Nanobody mutations against a DUF3158 family protein, round by round

The target is a DUF3158 family protein.

Target sequence: MNEFYKDEYANTLSSTDYQFAKQHLSLKGLLKPFKGKGEYEILLQEIESHLSRLENIAERLINDTRDKLPIKYLPFYLKKRRLSNGSVYLSWKYKKIVIVDGKTSRTEIEGKRLILDALEQNNLSHEDKNFIRQLEIDRLTLNFQMRVCIRIRHLINEMLPKFDELNTN

Starting nanobody sequence, the first parent: QVKLQESGGGLVQPGGSLRLSCASSVPLSNILAMGWYRQAPGKQRELVAGISVFGSTNYADSVKGRFTISRDDAKNTVFLQMNSLTTEDTAVYYCNAALFVEERLYQYWGQGTQVTVSS

Here is the predicted structure of the unmutated complex.
């Protein structure tokens, strides 16, 4: 095992991080008789707490890829994005490297495709490719989990006013 | 442009050693992976050894234990130490660098340096 990879790989997200995030949200009981909007308000609170935890995990991945992982030297970086509808996701941003007269320049561009290109390189070791692959899996997994939570939040927020209407005079 | 300059090739007897060098016009930390390929007459170009920006190395089975790839970031240079050479190692050796430019990964090649192993 390459000693360099042992240290850096230990700083990527672990299965424990994903299991911890997964265990803090349960959709069990959504298919049962209505017992009052309070159950949905509790679920909404649990979703907000879970989203906060997922964002903390995402920030750790962003910081580790910037500060502790060798990918910090490459021309792309991981960035958290927030859309107008409240959706949050992680994307790769490409730092354009143009070598002109021995100098480089930068332009931020989305780097998702460049990660895939790296995986096809013959002169990267199996261990290099596994490291890059795991980073992309982590990004996609976090994005999926955050997206699911945000969409459930939207559905609950759309539904709750309808119950309020039924409780008016 | 990225420029790669090889040196260190030549004529050597079986069992001998050579050290190839590849100087890069750009910092090695900007290069995803560098490596050495070789092409013998009538054969396809093959990967000999690679080293990544992560520091990880990989080798063709035919050279494991005999060749060592290394890098010196301060000198912007990658080395291939070739020991226990045989006539089967005779080839033109090419330095290669895979580097992102704009939104694409490009391969850059040196001009090649001849290694000849003969009595």
């Amino acid at each position: 095992m390459n000693e360099f990879y042992k240290d850096e790989y230990a700083n990527t997200l672990s299965s424990t991080d994903y299991q911890f995030a997964k265990q803090h949200l349960s959709l069990k009981g959504l298919l049962k008789p209505f017992k009052g909007k309070g159950e949905y308000e509790i679920l909404l609170q649990e979703i907000e707490s879970h989203l906060s935890r997922l964002e903390n995990i995402a920030e750790r991945l962003i910081n580790d890829t910037r500060d502790k992982l060798p990918i910090k030297y490459l021309p792309f970086y991981l960035k958290k994005r927030r859309l107008s509808n409240g959706s949050v996701y992680l994307s790769w941003k490409y730092k354009k490297i143009v070598i002109v007269d021995g100098k480089t320049s930068r332009t931020e561009i989305e780097g998702k495709r460049l990660i895939l290109d790296a995986l096809e390189q013959n002169n990267l070791s199996h261990e290099d490719k596994n490291f890059i692959r795991q980073l992309e899996i982590d990004r996609l997994t976090l994005n999926f989990q955050m997206r699911v939570c945000i969409r459930i939040r939207h559905l609950i927020n759309e539904m709750l006013p309808k119950f309020d209407e039924l409780n008016t005079n | 442009q990225v420029k790669l300059q090889e040196s260190g090739g030549g004529l050597v007897q079986p069992g001998g050693s050579l050290r190839l060098s590849c100087a890069s016009s750009v910092p090695l930390s900007n290069i995803l992976a560098m490596g050495w390929y070789r092409q013998a007459p009538g054969k396809q170009r093959e990967l000999v050894a690679g080293i990544s920006v992560f520091g990880s190395t990989n080798y063709a089975d035919s050279v494991k234990g005999r060749f060592t790839i290394s890098r010196d970031d301060a000198k912007n240079t990658v080395f291939l130490q070739m020991n226990s050479l045989t006539t089967e190692d005779t080839a033109v050796y090419y330095c290669n660098a895979a580097l992102f430019v704009e939104e694409r990964l490009y391969q850059y090649w040196g001009q090649g340096t001849q290694v000849t192993v003969s009595s």

Structures and binding outcomes alike are computed, taken from a structure model's scoring of the interface, and none has been measured. Residues are numbered sequentially along each chain.

1. In comparison to the parent sequence, the binder carrying serine 56 to alanine and asparagine 58 to histidine shows a large predicted loss of affinity for the target, so the parent is kept. Both residues lie in CDR2. In the parent, Ser56 hydrogen-bonds to the target's Ser125, and Asn58 rests against the same residue. The model finds no reliable placement for the variant, so its new contacts cannot be read. Alanine has no hydroxyl to replace the lost hydrogen bond, which may contribute, but the two mutations are not separated.

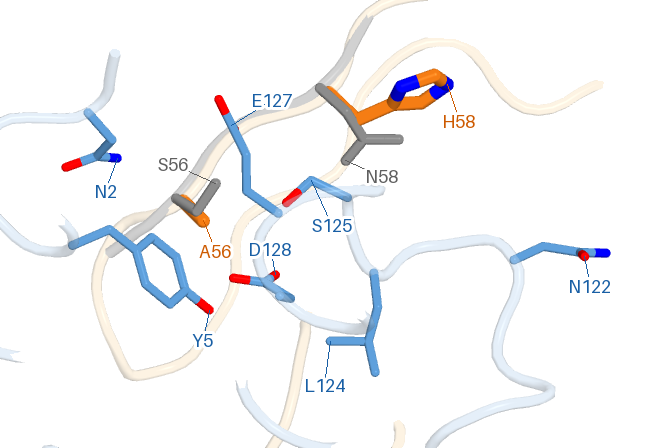
Serine 56 to alanine and asparagine 58 to histidine near target residues Asn122, Ser125 and Asp128, with the old side chains in gray, the new ones in orange and the target's residues in blue. Only one of the repeated predictions is pictured each time, with dashes for its possible hydrogen bonds; the text goes by what most predictions agree on, which may be fewer bonds.

2. Next to the parent sequence, the variant with serine 52 to alanine and phenylalanine 54 to leucine is predicted to bind the target far worse, and it is dropped. Both positions are in CDR2. Ser52 hydrogen-bonds to the target's Asp128, while Phe54 touches six target residues: Tyr5, Pro70, Ile71, Asp128, Phe131 and Ile132. Again the model settles on no dependable pose. A likely reason is that the pair gives up both a hydroxyl and an aromatic ring, though their shares are unknown.

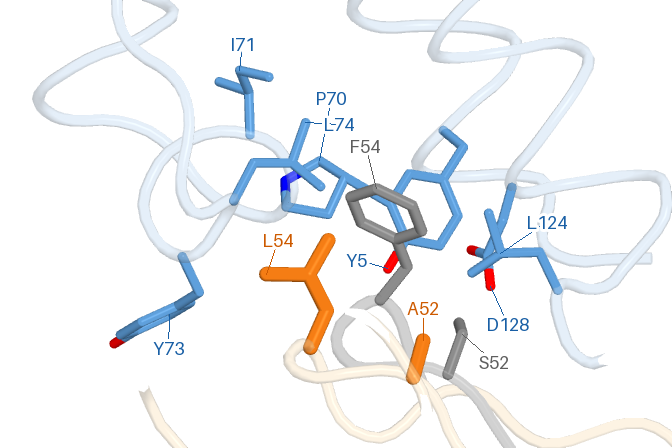
Serine 52 to alanine and phenylalanine 54 to leucine near target residues Pro70, Ile71 and Asp128.

3. In the variant with glycine 35 to leucine and glutamate 102 to isoleucine, recognition of the target is predicted to be far poorer than in the parent sequence, which stays in place. Gly35, in CDR1, only grazes the target's Asn123. Glu102, in CDR3, bonds through its backbone to the target's Tyr94. Isoleucine has a backbone too, so that contact alone does not explain the result. Leucine's bulk where glycine has no side chain may be disruptive, but the pair leaves this open.

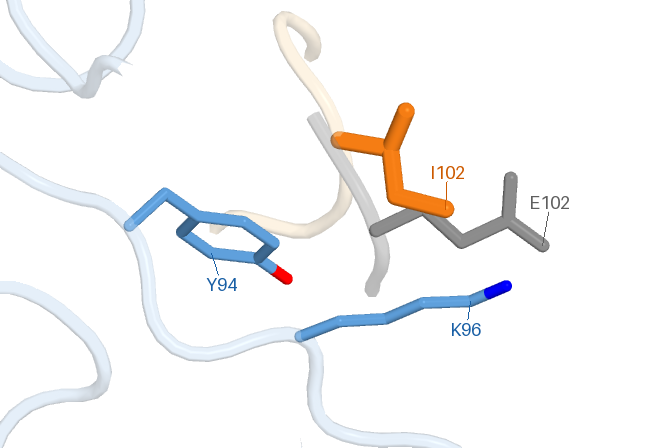
Glutamate 102 to isoleucine near target residues Tyr94 and Lys96.

4. Predicted affinity after serine 56 to threonine and glutamate 103 to alanine stands above that of the parent sequence, so both mutations are carried forward. Thr56, in CDR2, keeps the hydrogen bond to the target's Ser125, adds one to Asp128, and now touches Asn2, Tyr5 and Asp128. In CDR3, Glu103 sat against the target's Ile109; Ala103 meets both Ile109 and Tyr94. Nearby, the binder's Glu102 gains a salt bridge with the target's Lys96, while Phe100 loses contact with Pro75. Threonine's extra methyl, added without losing the hydroxyl, probably helps, but the gain belongs to the pair.

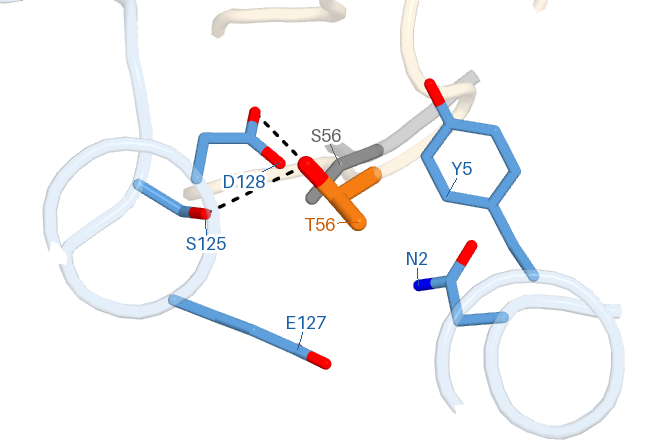
Serine 56 to threonine near target residues Asn2, Tyr5, Ser125 and Asp128.

5. In comparison to the parent sequence, the binder carrying alanine 33 to glutamine and asparagine 58 to tyrosine shows a large predicted loss of affinity for the target, and neither mutation is kept. Ala33, in CDR1, sits against the target's Asn123 and Leu124; Asn58, in CDR2, lies against Ser125. The variant has no trustworthy modelled pose. Both replacements are much larger than the originals, so crowding is a reasonable suspicion, but not one that can be assigned to either position.

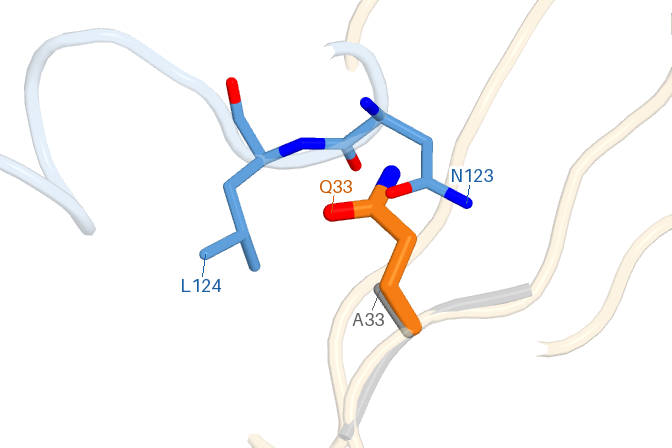
Alanine 33 to glutamine near target residues Asn123 and Leu124.

6. Next to the parent sequence, the asparagine 30 to isoleucine variant is predicted to bind the target worse, and asparagine is retained. This CDR1 residue has only light contact with the target's Tyr73 and Leu74, and isoleucine does no more. The changes appear elsewhere: the binder's Leu47 reaches Asn122 and Phe100 regains Pro75, but the backbone hydrogen bond from Phe100 to Tyr94 disappears. That lost bond may outweigh the added contacts, although why a change at position 30 would cause it is unclear.

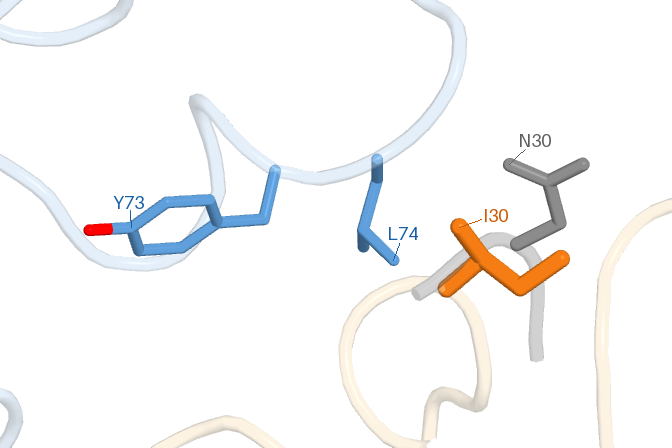
Asparagine 30 to isoleucine near target residues Tyr73 and Leu74.

7. In the variant with leucine 32 to isoleucine and alanine 103 to isoleucine, recognition of the target is predicted to be far poorer than in the parent sequence, which remains the best. Leu32, in CDR1, touches the target's Ala118 and Leu124. Ala103, in CDR3, touches Tyr94 and Ile109. No confident arrangement emerges for the variant. Both new side chains are hydrophobic, as the old ones were, so polarity does not account for the drop, and the contacts do not show which mutation matters more.

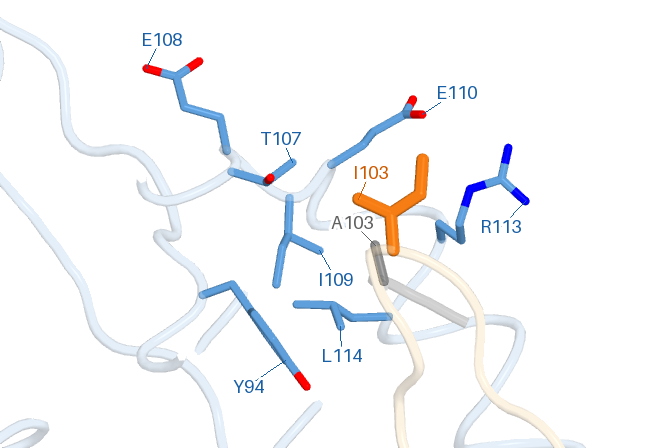
Alanine 103 to isoleucine near target residues Tyr94, Ile109 and Arg113.

8. Predicted affinity after asparagine 30 to threonine and phenylalanine 54 to proline stands far below that of the parent sequence, so both are set aside. Asn30 is the lightly touching CDR1 residue from round 6. Phe54 still reaches Tyr5, Pro70, Ile71, Asp128, Phe131 and Ile132 on the target. The model cannot place the variant with confidence. Proline is smaller than phenylalanine and has no aromatic ring, so it probably cannot cover this largely hydrophobic patch, though threonine 30 may also contribute.

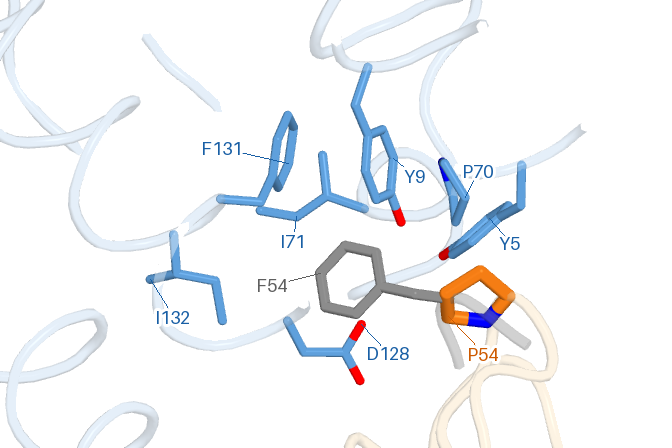
Phenylalanine 54 to proline near target residues Pro70, Ile71, Phe131 and Ile132.

9. In comparison to the parent sequence, the binder carrying threonine 56 to aspartate and leucine 105 to isoleucine shows a large predicted loss of affinity for the target, and the parent is unchanged. Thr56, in CDR2, hydrogen-bonds to the target's Ser125 and Asp128. Leu105, in CDR3, lies against Asp117 and Gln121 and bonds to Asp117 through its backbone. The variant yields no firm pose. Aspartate would put a negative charge beside the target's own Asp128, so repulsion is a plausible part of the loss.

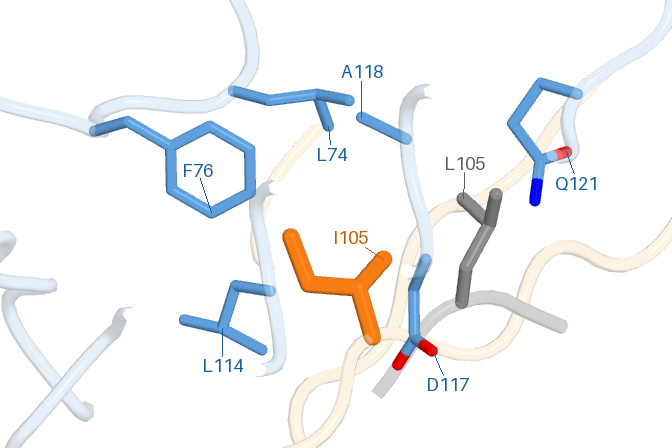
Leucine 105 to isoleucine near target residues Leu114, Asp117 and Gln121.

10. Next to the parent sequence, the variant with valine 53 to glutamate and phenylalanine 100 to leucine is predicted to bind the target far worse, and it goes no further. Val53, in CDR2, rests on the target's Leu74. Phe100, in CDR3, sits against Phe76 and Leu114, with a backbone hydrogen bond to Tyr94. Once more, the model gives no clear pose. A charged glutamate suits a leucine neighbor poorly, and leucine 100 lacks the aromatic ring; either could be responsible.

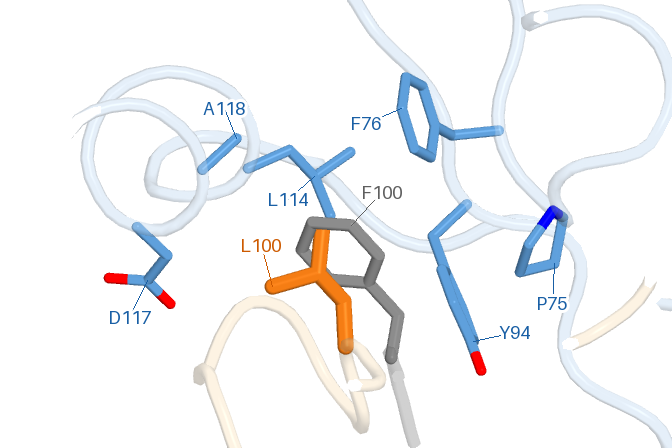
Phenylalanine 100 to leucine near target residues Phe76, Tyr94 and Leu114.

11. In the variant with serine 52 to phenylalanine and arginine 104 to asparagine, recognition of the target is predicted to be far poorer than in the parent sequence, so neither mutation is adopted. Ser52, in CDR2, hydrogen-bonds to the target's Asp128, and Arg104, in CDR3, lies close to Asp117 with little contact. The variant's pose is unresolved. Phenylalanine cannot replace the serine hydroxyl and is far bulkier, which may explain much of the loss, but removing a positive charge near Asp117 could matter too.

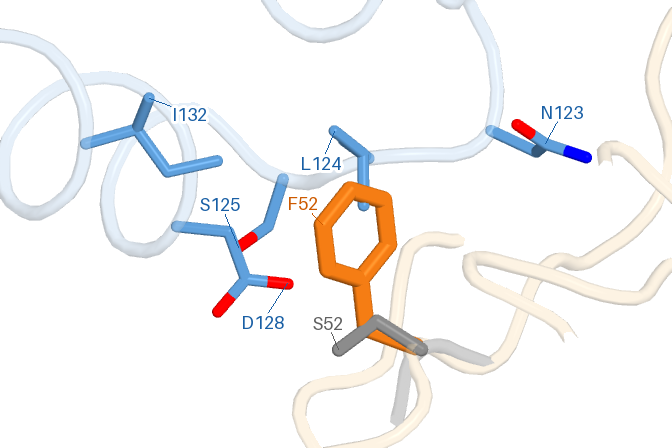
Serine 52 to phenylalanine near target residues Leu124, Ser125 and Asp128.

12. Predicted affinity after methionine 34 to threonine and phenylalanine 54 to leucine stands far below that of the parent sequence, which is kept. Met34, in CDR1, has only slight contact with the target's Asn123, whereas Phe54 spans the same six-residue patch as before. No pose can be relied on here either. Leucine is hydrophobic but smaller and not aromatic, so reduced coverage of the patch is a fair inference, with the effect of threonine 34 unresolved.

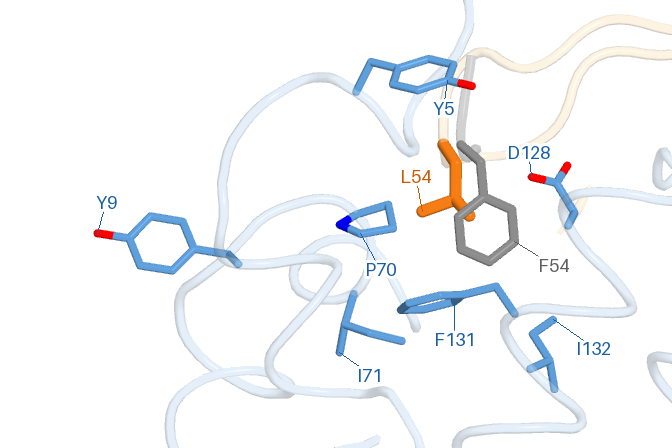
Phenylalanine 54 to leucine near target residues Tyr5, Pro70, Phe131 and Ile132.

13. In comparison to the parent sequence, the binder carrying threonine 56 to isoleucine shows a large predicted loss of affinity for the target, and threonine stays. This mutation is made alone, so the effect belongs to position 56. Thr56 touches the target's Asn2, Tyr5 and Asp128 and hydrogen-bonds to Ser125 and Asp128. Isoleucine is branched like threonine but has no hydroxyl. The model loses its confident pose, probably because those polar partners are left unsatisfied.

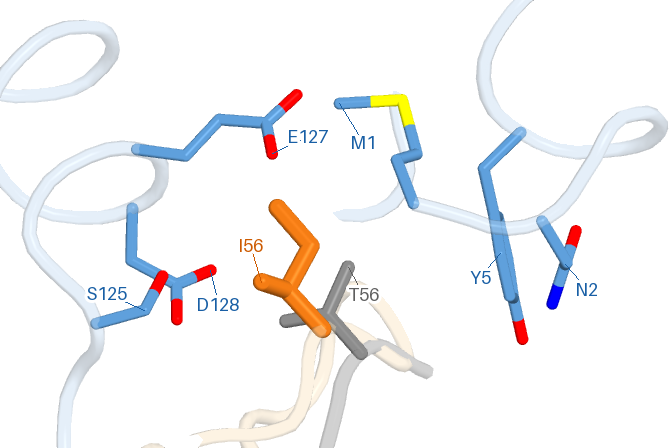
Threonine 56 to isoleucine near target residues Asn2, Tyr5, Ser125 and Asp128.

14. Next to the parent sequence, the leucine 32 to phenylalanine variant is predicted to bind the target better, and it becomes the new parent. This CDR1 residue keeps its contacts with the target's Ala118 and Leu124 and adds Gln121 and Ile132. Elsewhere, the binder's Asn58 now touches Leu124 and Arg104 touches Asp117, while Ala33 gives up Asn123 and Leu124. The larger aromatic side chain probably helps by covering more of this mostly hydrophobic surface.

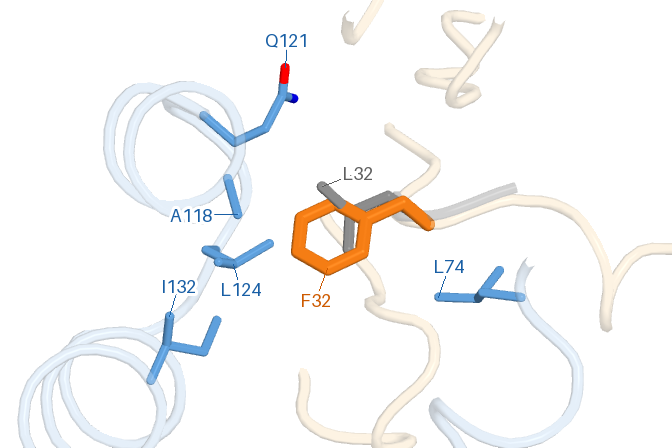
Leucine 32 to phenylalanine near target residues Ala118, Gln121, Leu124 and Ile132.

15. In the variant with serine 29 to lysine and phenylalanine 100 to tyrosine, recognition of the target is predicted to be improved over the parent sequence, and both mutations are retained. In CDR1, Ser29 only brushed the target's Tyr73 and Leu74; Lys29 rests against Tyr73, and the neighboring Asn30 side chain now hydrogen-bonds to Tyr73's backbone. In CDR3, Tyr100 keeps the contacts with Phe76 and Leu114 and the backbone bond to Tyr94, regains Pro75, and hydrogen-bonds through its side chain to Leu114's backbone. Tyrosine's added hydroxyl, on a ring like the one it replaces, is a likely contributor, but the pair is not separated.

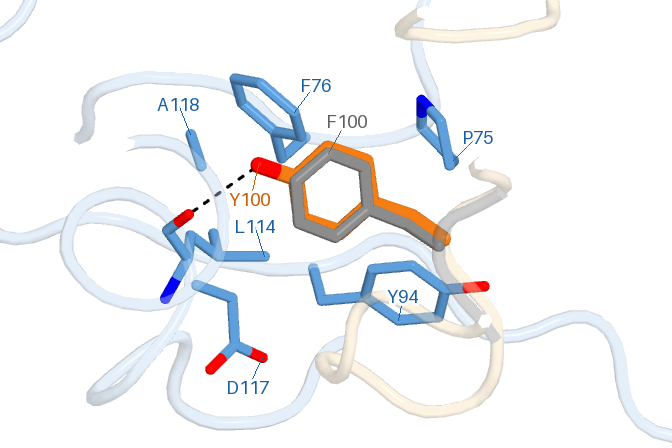
Phenylalanine 100 to tyrosine near target residues Pro75, Phe76, Tyr94 and Leu114.

The overall best is this last variant, carrying Lys29, Phe32, Thr56, Tyr100 and Ala103. It is predicted to bind far better than the starting sequence, with a confidently modelled interface.

Final nanobody sequence: QVKLQESGGGLVQPGGSLRLSCASSVPLKNIFAMGWYRQAPGKQRELVAGISVFGTTNYADSVKGRFTISRDDAKNTVFLQMNSLTTEDTAVYYCNAALYVEARLYQYWGQGTQVTVSS

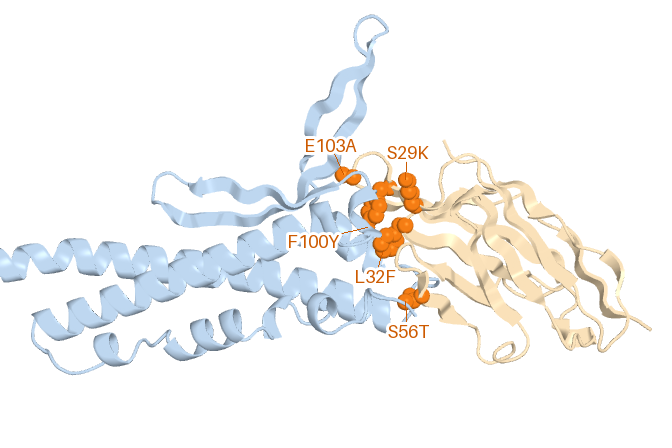
The whole final complex, with the target in pale blue, the binder in pale orange, and the side chains that differ from the start as orange spheres.

What this target wants from a binder, as far as the predictions favor anything, is aromatic side chains on its hydrophobic patches and small hydroxyl groups near Asp128. Phenylalanine at 32 has the clearest support, because it was tested alone. Phenylalanine at 54 covers Pro70, Ile71, Phe131 and Ile132; leucine and proline there appear only in losing pairs. At 100, an aromatic ring is favored, and tyrosine adds a hydrogen bond, though its gain is shared with Lys29.

At 56, threonine is favored for its contacts with Ser125 and Asp128; isoleucine alone is strongly disfavored, and alanine and aspartate fail in pairs. Serine at 52 also hydrogen-bonds to Asp128, and both replacements fail in company. Asparagine at 30 is preferred to isoleucine. Asparagine at 58 is best left alone, since histidine and tyrosine appear only in losing pairs.

In CDR3, the final model pairs Glu102 with Lys96 and Arg104 with Asp117, so matching those charges looks sensible. Small alanine at 103 fits beside Tyr94 and Ile109, though its benefit was never isolated. The things to avoid are a negative charge near Asp128, loss of the hydroxyl at 56, and, more tentatively, extra bulk at 33, 35 or 103.